The target was a bacterial amidohydrolase with the sequence: MLPRITRRHAMATLAAGAASADLSAQTKKYRIIDPHVHVWKKDAQFPWAKETTRPPETDATPEMLLELMKANGVEKTVIIQVIHYRWDNSYLASVLKQYPQYFKGVARVNPEKSDAPDDLSRLVQEQGFKGVRISPAGNAAGDWFRGPLMPPLWKRCQDLKVPMTVLAPVTRMPDAANLIEKYPDLTVVIDHQADSPLDKPAELEKLIALKRYPKVFVKVSHTWSLSKEEYPFRDAQAQVKRLYDAFGPKQLMWGTDWPVCLPHTTYARTLAMVRDEMTFLNEEDKSWMLSKTVERVWPFA

The starting design was a 75-residue minibinder with the sequence: MLEEEVLELAKKFAKRFAKNNDLKFVFQFNDDDSDFSSSDYVFVFKDKEGDLITLVIRYFDDGKIKARVYRENLK

Predicted complex (target, then binder):
Amino acid sequence: MLPRITRRHAMATLAAGAASADLSAQTKKYRIIDPHVHVWKKDAQFPWAKETTRPPETDATPEMLLELMKANGVEKTVIIQVIHYRWDNSYLASVLKQYPQYFKGVARVNPEKSDAPDDLSRLVQEQGFKGVRISPAGNAAGDWFRGPLMPPLWKRCQDLKVPMTVLAPVTRMPDAANLIEKYPDLTVVIDHQADSPLDKPAELEKLIALKRYPKVFVKVSHTWSLSKEEYPFRDAQAQVKRLYDAFGPKQLMWGTDWPVCLPHTTYARTLAMVRDEMTFLNEEDKSWMLSKTVERVWPFA
Amino acid sequence: MLEEEVLELAKKFAKRFAKNNDLKFVFQFNDDDSDFSSSDYVFVFKDKEGDLITLVIRYFDDGKIKARVYRENLK
Repeated sequence: MLPRITRRHAMATLAAGAASADLSAQTKKYRIIDPHVHVWKKDAQFPWAKETTRPPETDATPEMLLELMKANGVEKTVIIQVIHYRWDNSYLASVLKQYPQYFKGVARVNPEKSDAPDDLSRLVQEQGFKGVRISPAGNAAGDWFRGPLMPPLWKRCQDLKVPMTVLAPVTRMPDAANLIEKYPDLTVVIDHQADSPLDKPAELEKLIALKRYPKVFVKVSHTWSLSKEEYPFRDAQAQVKRLYDAFGPKQLMWGTDWPVCLPHTTYARTLAMVRDEMTFLNEEDKSWMLSKTVERVWPFA
Repeated sequence: MLEEEVLELAKKFAKRFAKNNDLKFVFQFNDDDSDFSSSDYVFVFKDKEGDLITLVIRYFDDGKIKARVYRENLK
């Protein structure tokens, strides 16, 4: 086994001290498929949404992403529409058309518009999107989880047979559960552990309650931003252990959240958290959390 | 606030850092949506070996500044 990341990693990460015997490269035992990345391009053809007051000044491109994937043995990636564009999915659509062998895409629609279900149908059926992400967009007519526009959108997503990913705080998991129960055939992915804060450990029970729904999955990303410690974020690993014990590896998946992870960590370290640093996972668990679970939600050839 | 001033200071620091370490700029973004207590200004470079070097300048609401450097080998 390759050495785990240590203080020496910071100074000599790149030493292939292993006897080349096992060769500097590991024999890959399973696919690695990243379910959560963002890309963007500063280009007038793809304008930022008017609500984006601090747009990125430079690009995060699929070509940069492909270099990172190659260097880390990541075979496929699900790209999530970044908030900076909101409901204009045209840049991501162009990326999916250019690199269909590497990427699947998850779109955004405006959950506060009554025609969002029709928008979703067009994105899935005409532009090849394989899911939709919802996140808080404000409260135009009341709470959007409880509002009258959510059931039609969730029903359309179920009918289209694509997953819905949910970015919402852990306190909203009971509201998500009400919708999940109404649409039991919909695959739902809870992003980033619902950003459940480590200093409120009782709140995680609201997310754990969703384990009873077999089509609910959780991305265990954001250990790096939830943690108050340095890599490998042992405090945040304890929370992932609780999720692992509750859900099992077949309902959990990793994700890099590249490039949004970069304030706290590197692309390689987001992978290493699951592959190397979570010692409570056996090799079969890693095969699920790094690929097989992702493929239950987004099949790749 | 001083967001534009902090960004310009961060850019000046990043330019000097790149020059002093012979780095080629790749991309930059700001991450200030994560909490109210700090803002992150992220600069990514490549060195002559092709490795990624990430400079994070974290500006706190109380005026403190921290910098971190990450290296990521692409070989």

All structures and effects described here were predicted by computation, and none was measured.

The first mutant carried K46R, and the predicted consequence was stronger binding than the starting design. Binder Lys46, on the second strand, had formed a salt bridge with Glu67 in a target helix, and arginine retained it. The guanidinium group reaches farther and offers more hydrogen-bonding geometries than the lysine amine, which may have suited this carboxylate better. However, the binder also shifted on the target, and its Phe27, Phe29 and Glu72 lost contact with target Trp258, Trp40 and Ala268, respectively, so the contacts alone did not account for the gain. This mutant became the reference, the design on which further substitutions were made and against which they were judged.

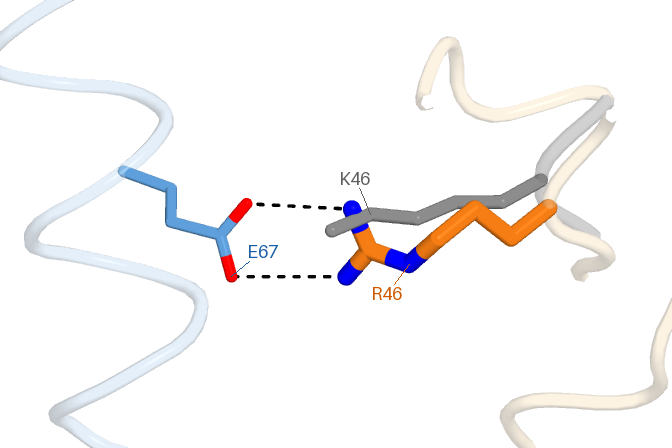
K46R beside target Glu67, with the old side chain in gray, the new one in orange and target residues in blue, as in all close-ups. The close-ups each come from a single predicted structure, whose polar contacts are dashed; the text goes by what most predictions agree on, which may be fewer bonds.

The E72Q mutant was predicted to be a much weaker binder than the reference. On the binder's fourth strand, Glu72 had rested against target Leu68, Thr266 and Tyr267 and hydrogen-bonded to the backbone of Tyr267 and Ala268. With glutamine, no reliable bound arrangement emerged. Those target residues begin a helix, where exposed backbone NH groups favor a negatively charged acceptor. Glutamine is similar in size but is neutral and replaces one accepting oxygen with a donor, so it probably capped the helix less well. Glu72 was retained.

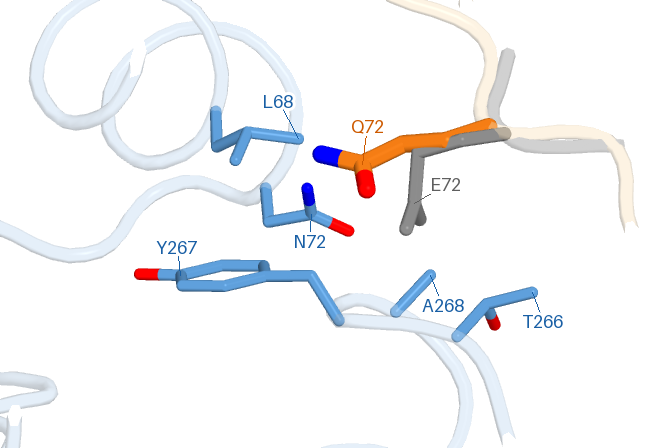
E72Q overlaid on the reference pose, with target Leu68, Asn72, Thr266, Tyr267 and Ala268.

For R46M, the computed binding call was a large loss. The substitution removed the positive charge that had paired with target Glu67, and the mutant could not be placed on the target with confidence. Methionine is long and flexible like lysine and arginine, but cannot form a salt bridge. Taken together, the three residues suggested that charge was the main requirement at binder position 46, and arginine stayed.

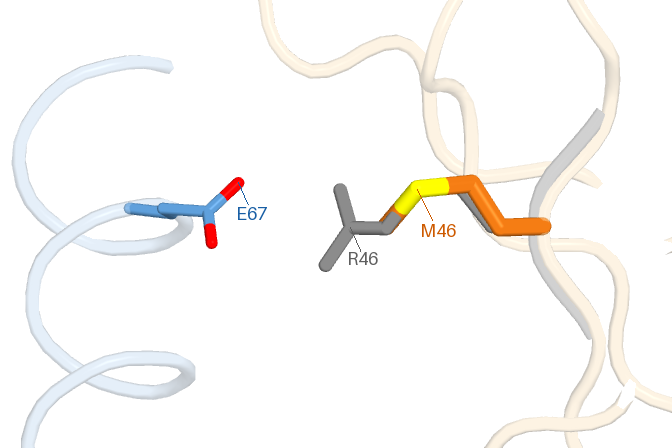
R46M superimposed on the reference pose near target Glu67.

V42Y was predicted to be strongly unfavorable for binding. Binder Val42, on the second strand, had lain against target Pro263, a loop residue also contacted by binder Asp31, Asp40 and Val56 in the starting design. The tyrosine mutant gave no dependable model of the complex. A short, branched side chain lets a sheet sit close to a proline ring, and the much larger phenol probably left too little room. The substitution was discarded.

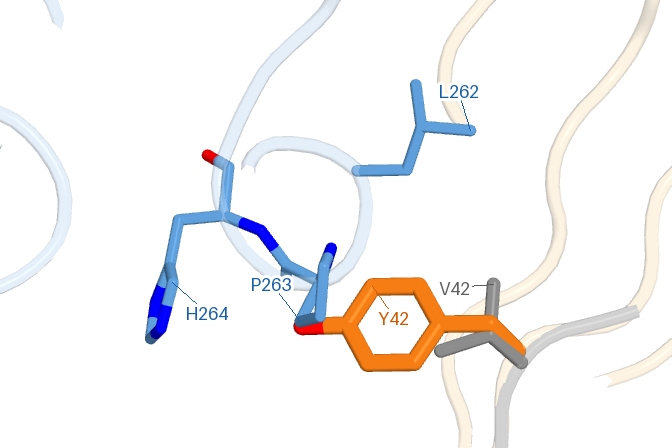
V42Y laid onto the reference pose, with target Leu262, Pro263 and His264.

D40S left predicted binding to the target essentially unchanged. Binder Asp40, two positions along the same strand, had touched target Pro263, and serine did so too, while binder Phe29 regained its contact with target Trp40. The aspartate had no salt bridge to lose, which suggested that a small side chain was sufficient here, with or without a charge. The reference kept Asp40.

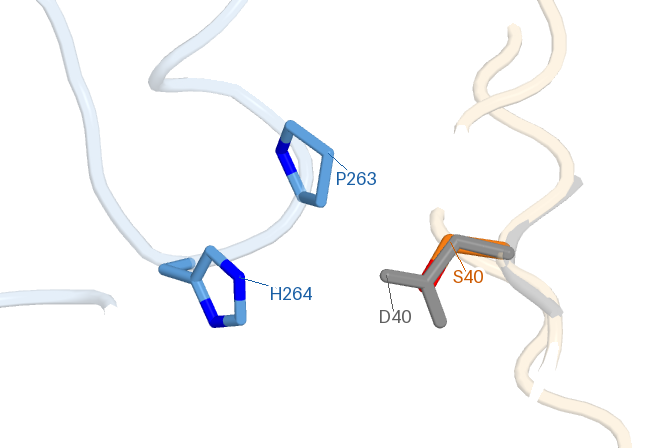
D40S next to target Pro263 and His264.

The modelled consequence of F27Y was greatly weakened binding. In the reference, Phe27 on the binder's first strand had packed against target Met64 and Pro259. Tyrosine still reached Met64 but left Pro259, lying instead against target Thr58, Asp59, Trp258 and Leu262, and binder Gln28 gained a contact with target Glu57. A broader set of contacts thus did not mean a better predicted interface. The added hydroxyl may have been costly to bury in this largely nonpolar patch, where it found no hydrogen-bond partner. Phe27 was kept.

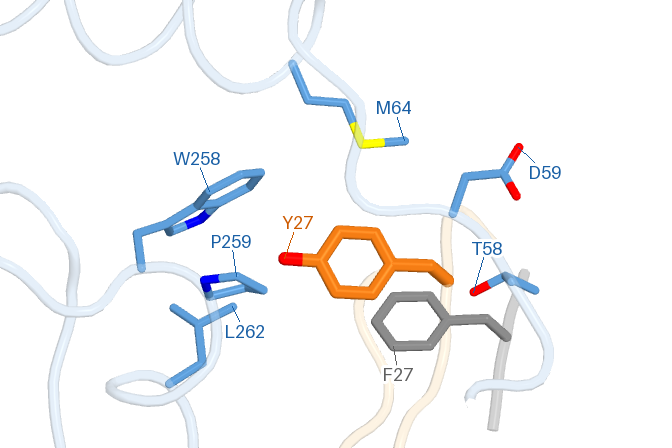
F27Y among target Thr58, Asp59, Met64, Trp258, Pro259 and Leu262.

The Y70F mutant was computed to bind more strongly than the reference. Binder Tyr70, on the fourth strand, had packed against target His264 and Thr266 and hydrogen-bonded to the His264 backbone. Phenylalanine gave up that bond, kept the packing and extended it to target Thr265. The binder also moved, bringing its Glu3, Phe27 and Phe29 against target Arg54, Trp258 and Trp40, respectively, while Phe29 left target Pro263. The hydrogen bond may not have repaid the cost of stripping water from the hydroxyl, or it may have held the binder in a less favorable position. The double mutant K46R/Y70F became the reference.

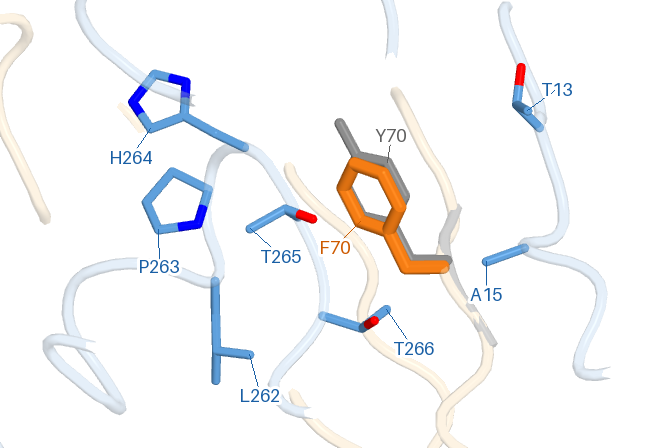
Y70F with the earlier binder overlaid on the new pose, showing target Leu262 to Thr266 along with Thr13 and Ala15.

The predicted binding call for A67K was no appreciable change. Binder position 67 lay on the fourth strand, but neither alanine nor lysine made a persistent contact with the target. Although the pose shifted, the added length and positive charge appeared to find no partner. The substitution was not carried forward.

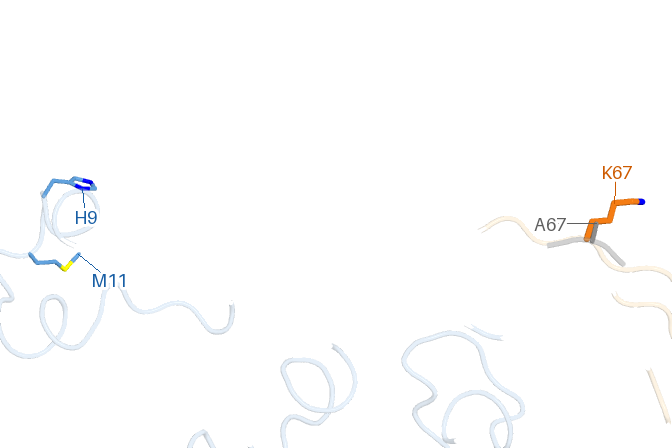
A67K with target His9 and Met11.

E5G was approximately neutral for predicted binding. Glu5, in the binder's helix, had no lasting contact with the target, and neither did the glycine that replaced it. Elsewhere, the salt bridge between binder Asp32 and target Arg54 disappeared without evident cost. Glycine generally destabilizes helices, but may have mattered little so near the start of the chain. The reference was unchanged.

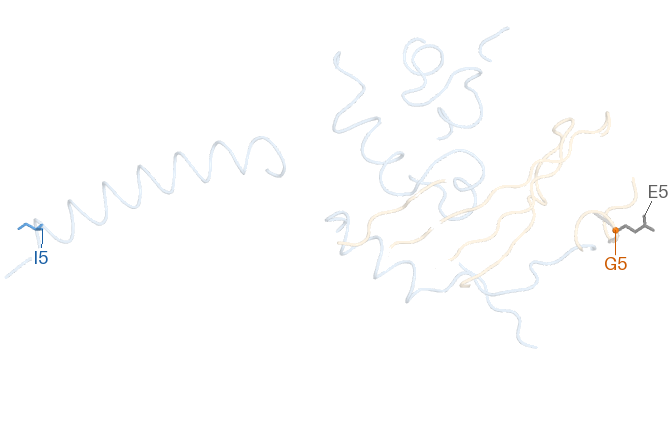
E5G with target Ile5.

E3D left computed binding about where it had been. Binder Glu3, in the same helix, had packed against target Arg54 and formed a salt bridge with it. Aspartate, with the same charge but one methylene fewer, only grazed that arginine, and the pose shifted. As with the preceding mutant, the loss of a pairing with Arg54 was tolerated, suggesting that neither pairing was individually essential. Glu3 remained in the reference.

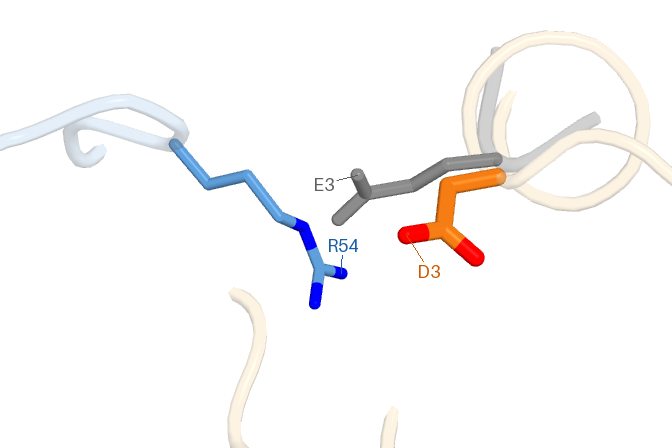
E3D near target Arg54.

The predicted consequence of I65D was a severe weakening of binding. Ile65, on the binder's fourth strand, had made no consistent contact with the target, yet the aspartate mutant yielded no trustworthy bound structure. Lost interface contacts at this position therefore could not explain the result. Isoleucine favors strands and often packs into the core of a small protein, whereas aspartate is a poor strand former and costly to bury, so damage to the binder's own fold was a plausible cause. Ile65 was retained.

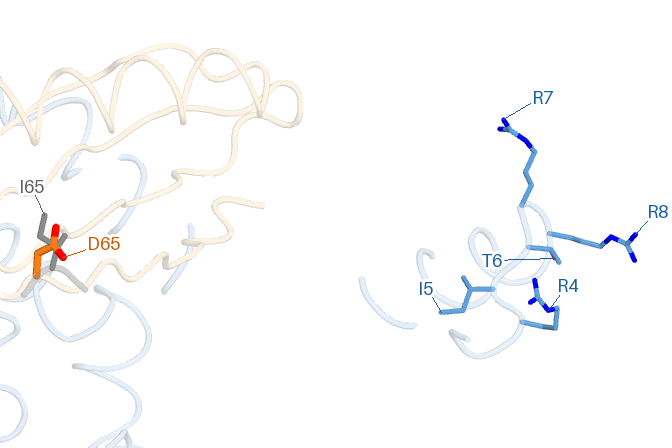
I65D placed on the reference pose, with target Arg4, Ile5, Thr6, Arg7 and Arg8.

The V6A mutant was essentially no different from the reference in predicted binding. Neither valine nor alanine at position 6 of the binder's helix engaged the target consistently, and the other contacts were unaltered. Alanine is well suited to helices, and the smaller side chain was apparently accommodated. With no advantage, it was not adopted.

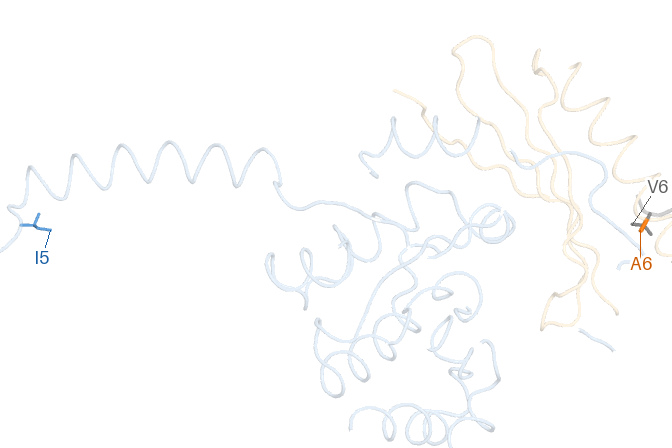
V6A with target Ile5.

For Q28S, the modelled binding call was a gain. Binder Gln28, on the first strand, had formed a backbone hydrogen bond with target Thr58, and serine preserved it, as expected for a main-chain interaction. The differences lay elsewhere. Binder Arg58 gained a hydrogen bond to target His264, while binder Glu3, Phe27 and Phe29 lost their packing against target Arg54, Met64 and Val260, respectively. The shorter side chain may have let the strand settle more easily beside the target loop, although the contacts did not establish a cause. Q28S was added to the reference.

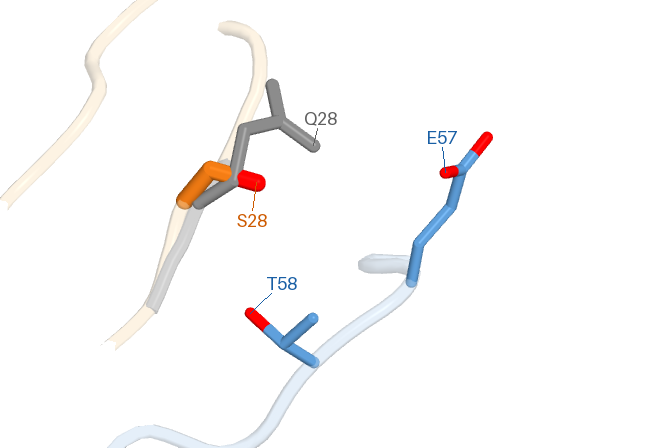
Q28S alongside target Glu57 and Thr58.

K11F was predicted to be unfavorable for binding. Lys11, in the binder's helix, had formed a salt bridge with target Glu57, whereas phenylalanine made no stable contact with the target. Binder Phe27 recovered its contact with target Met64, but this evidently did not compensate. The decline, smaller than that for R46M, probably reflected the loss of the charge pair with no nonpolar packing to replace it. Lys11 was kept.

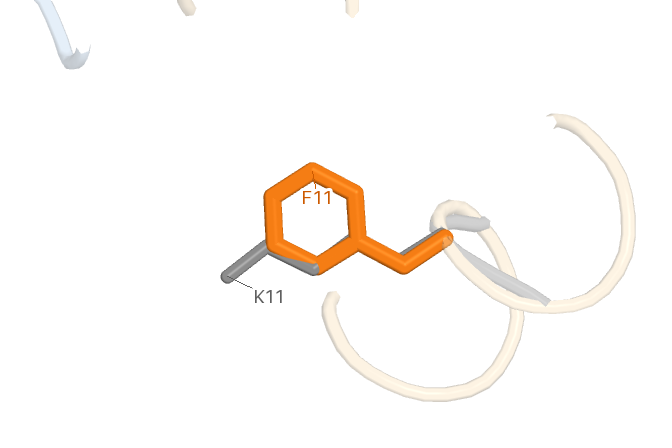
K11F with the earlier binder overlaid on the new pose and no target residue close enough to be drawn.

The best design overall combined K46R, Y70F and Q28S. It was predicted to bind far better than the starting design, and its interface was modelled with confidence. Its sequence was: MLEEEVLELAKKFAKRFAKNNDLKFVFSFNDDDSDFSSSDYVFVFRDKEGDLITLVIRYFDDGKIKARVFRENLK

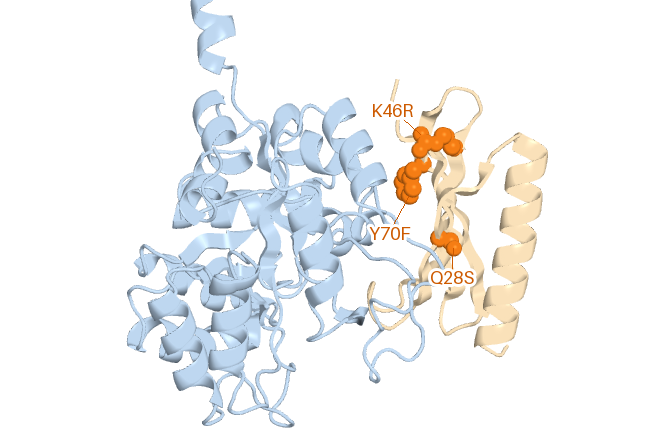
The final complex, with the target in pale blue, the binder in pale orange and the side chains that differ from the start as orange spheres.

Overall, the predictions favored a binder that laid its sheet across the target segment from Trp258 to Ala268 and matched the nearby charges. The preferred polar residues were glutamate at binder position 72 for the backbone of target Tyr267 and Ala268, a cation at 46, preferably arginine, for target Glu67, and lysine at 11 for target Glu57. Phenylalanine was preferred to tyrosine both at binder position 27, near target Trp258 and Pro259, and at 70, against target His264 to Thr266. Target Pro263 was best met by compact side chains, with valine at binder position 42 and either aspartate or serine at 40, and serine was favored over glutamine at 28, where the backbone bonded to target Thr58. Binder Phe29, Arg58 and Arg68 also contributed contacts, including a salt bridge from Arg68 to target Glu230, but were not varied. Binder positions 3, 5, 6 and 67 tolerated the substitutions tried. The predictions argued against removing the charge at binder positions 11, 46 or 72, adding a large ring at 42, adding a hydroxyl to the ring at 27 or 70, and placing an acid at 65, even though that position did not steadily touch the target.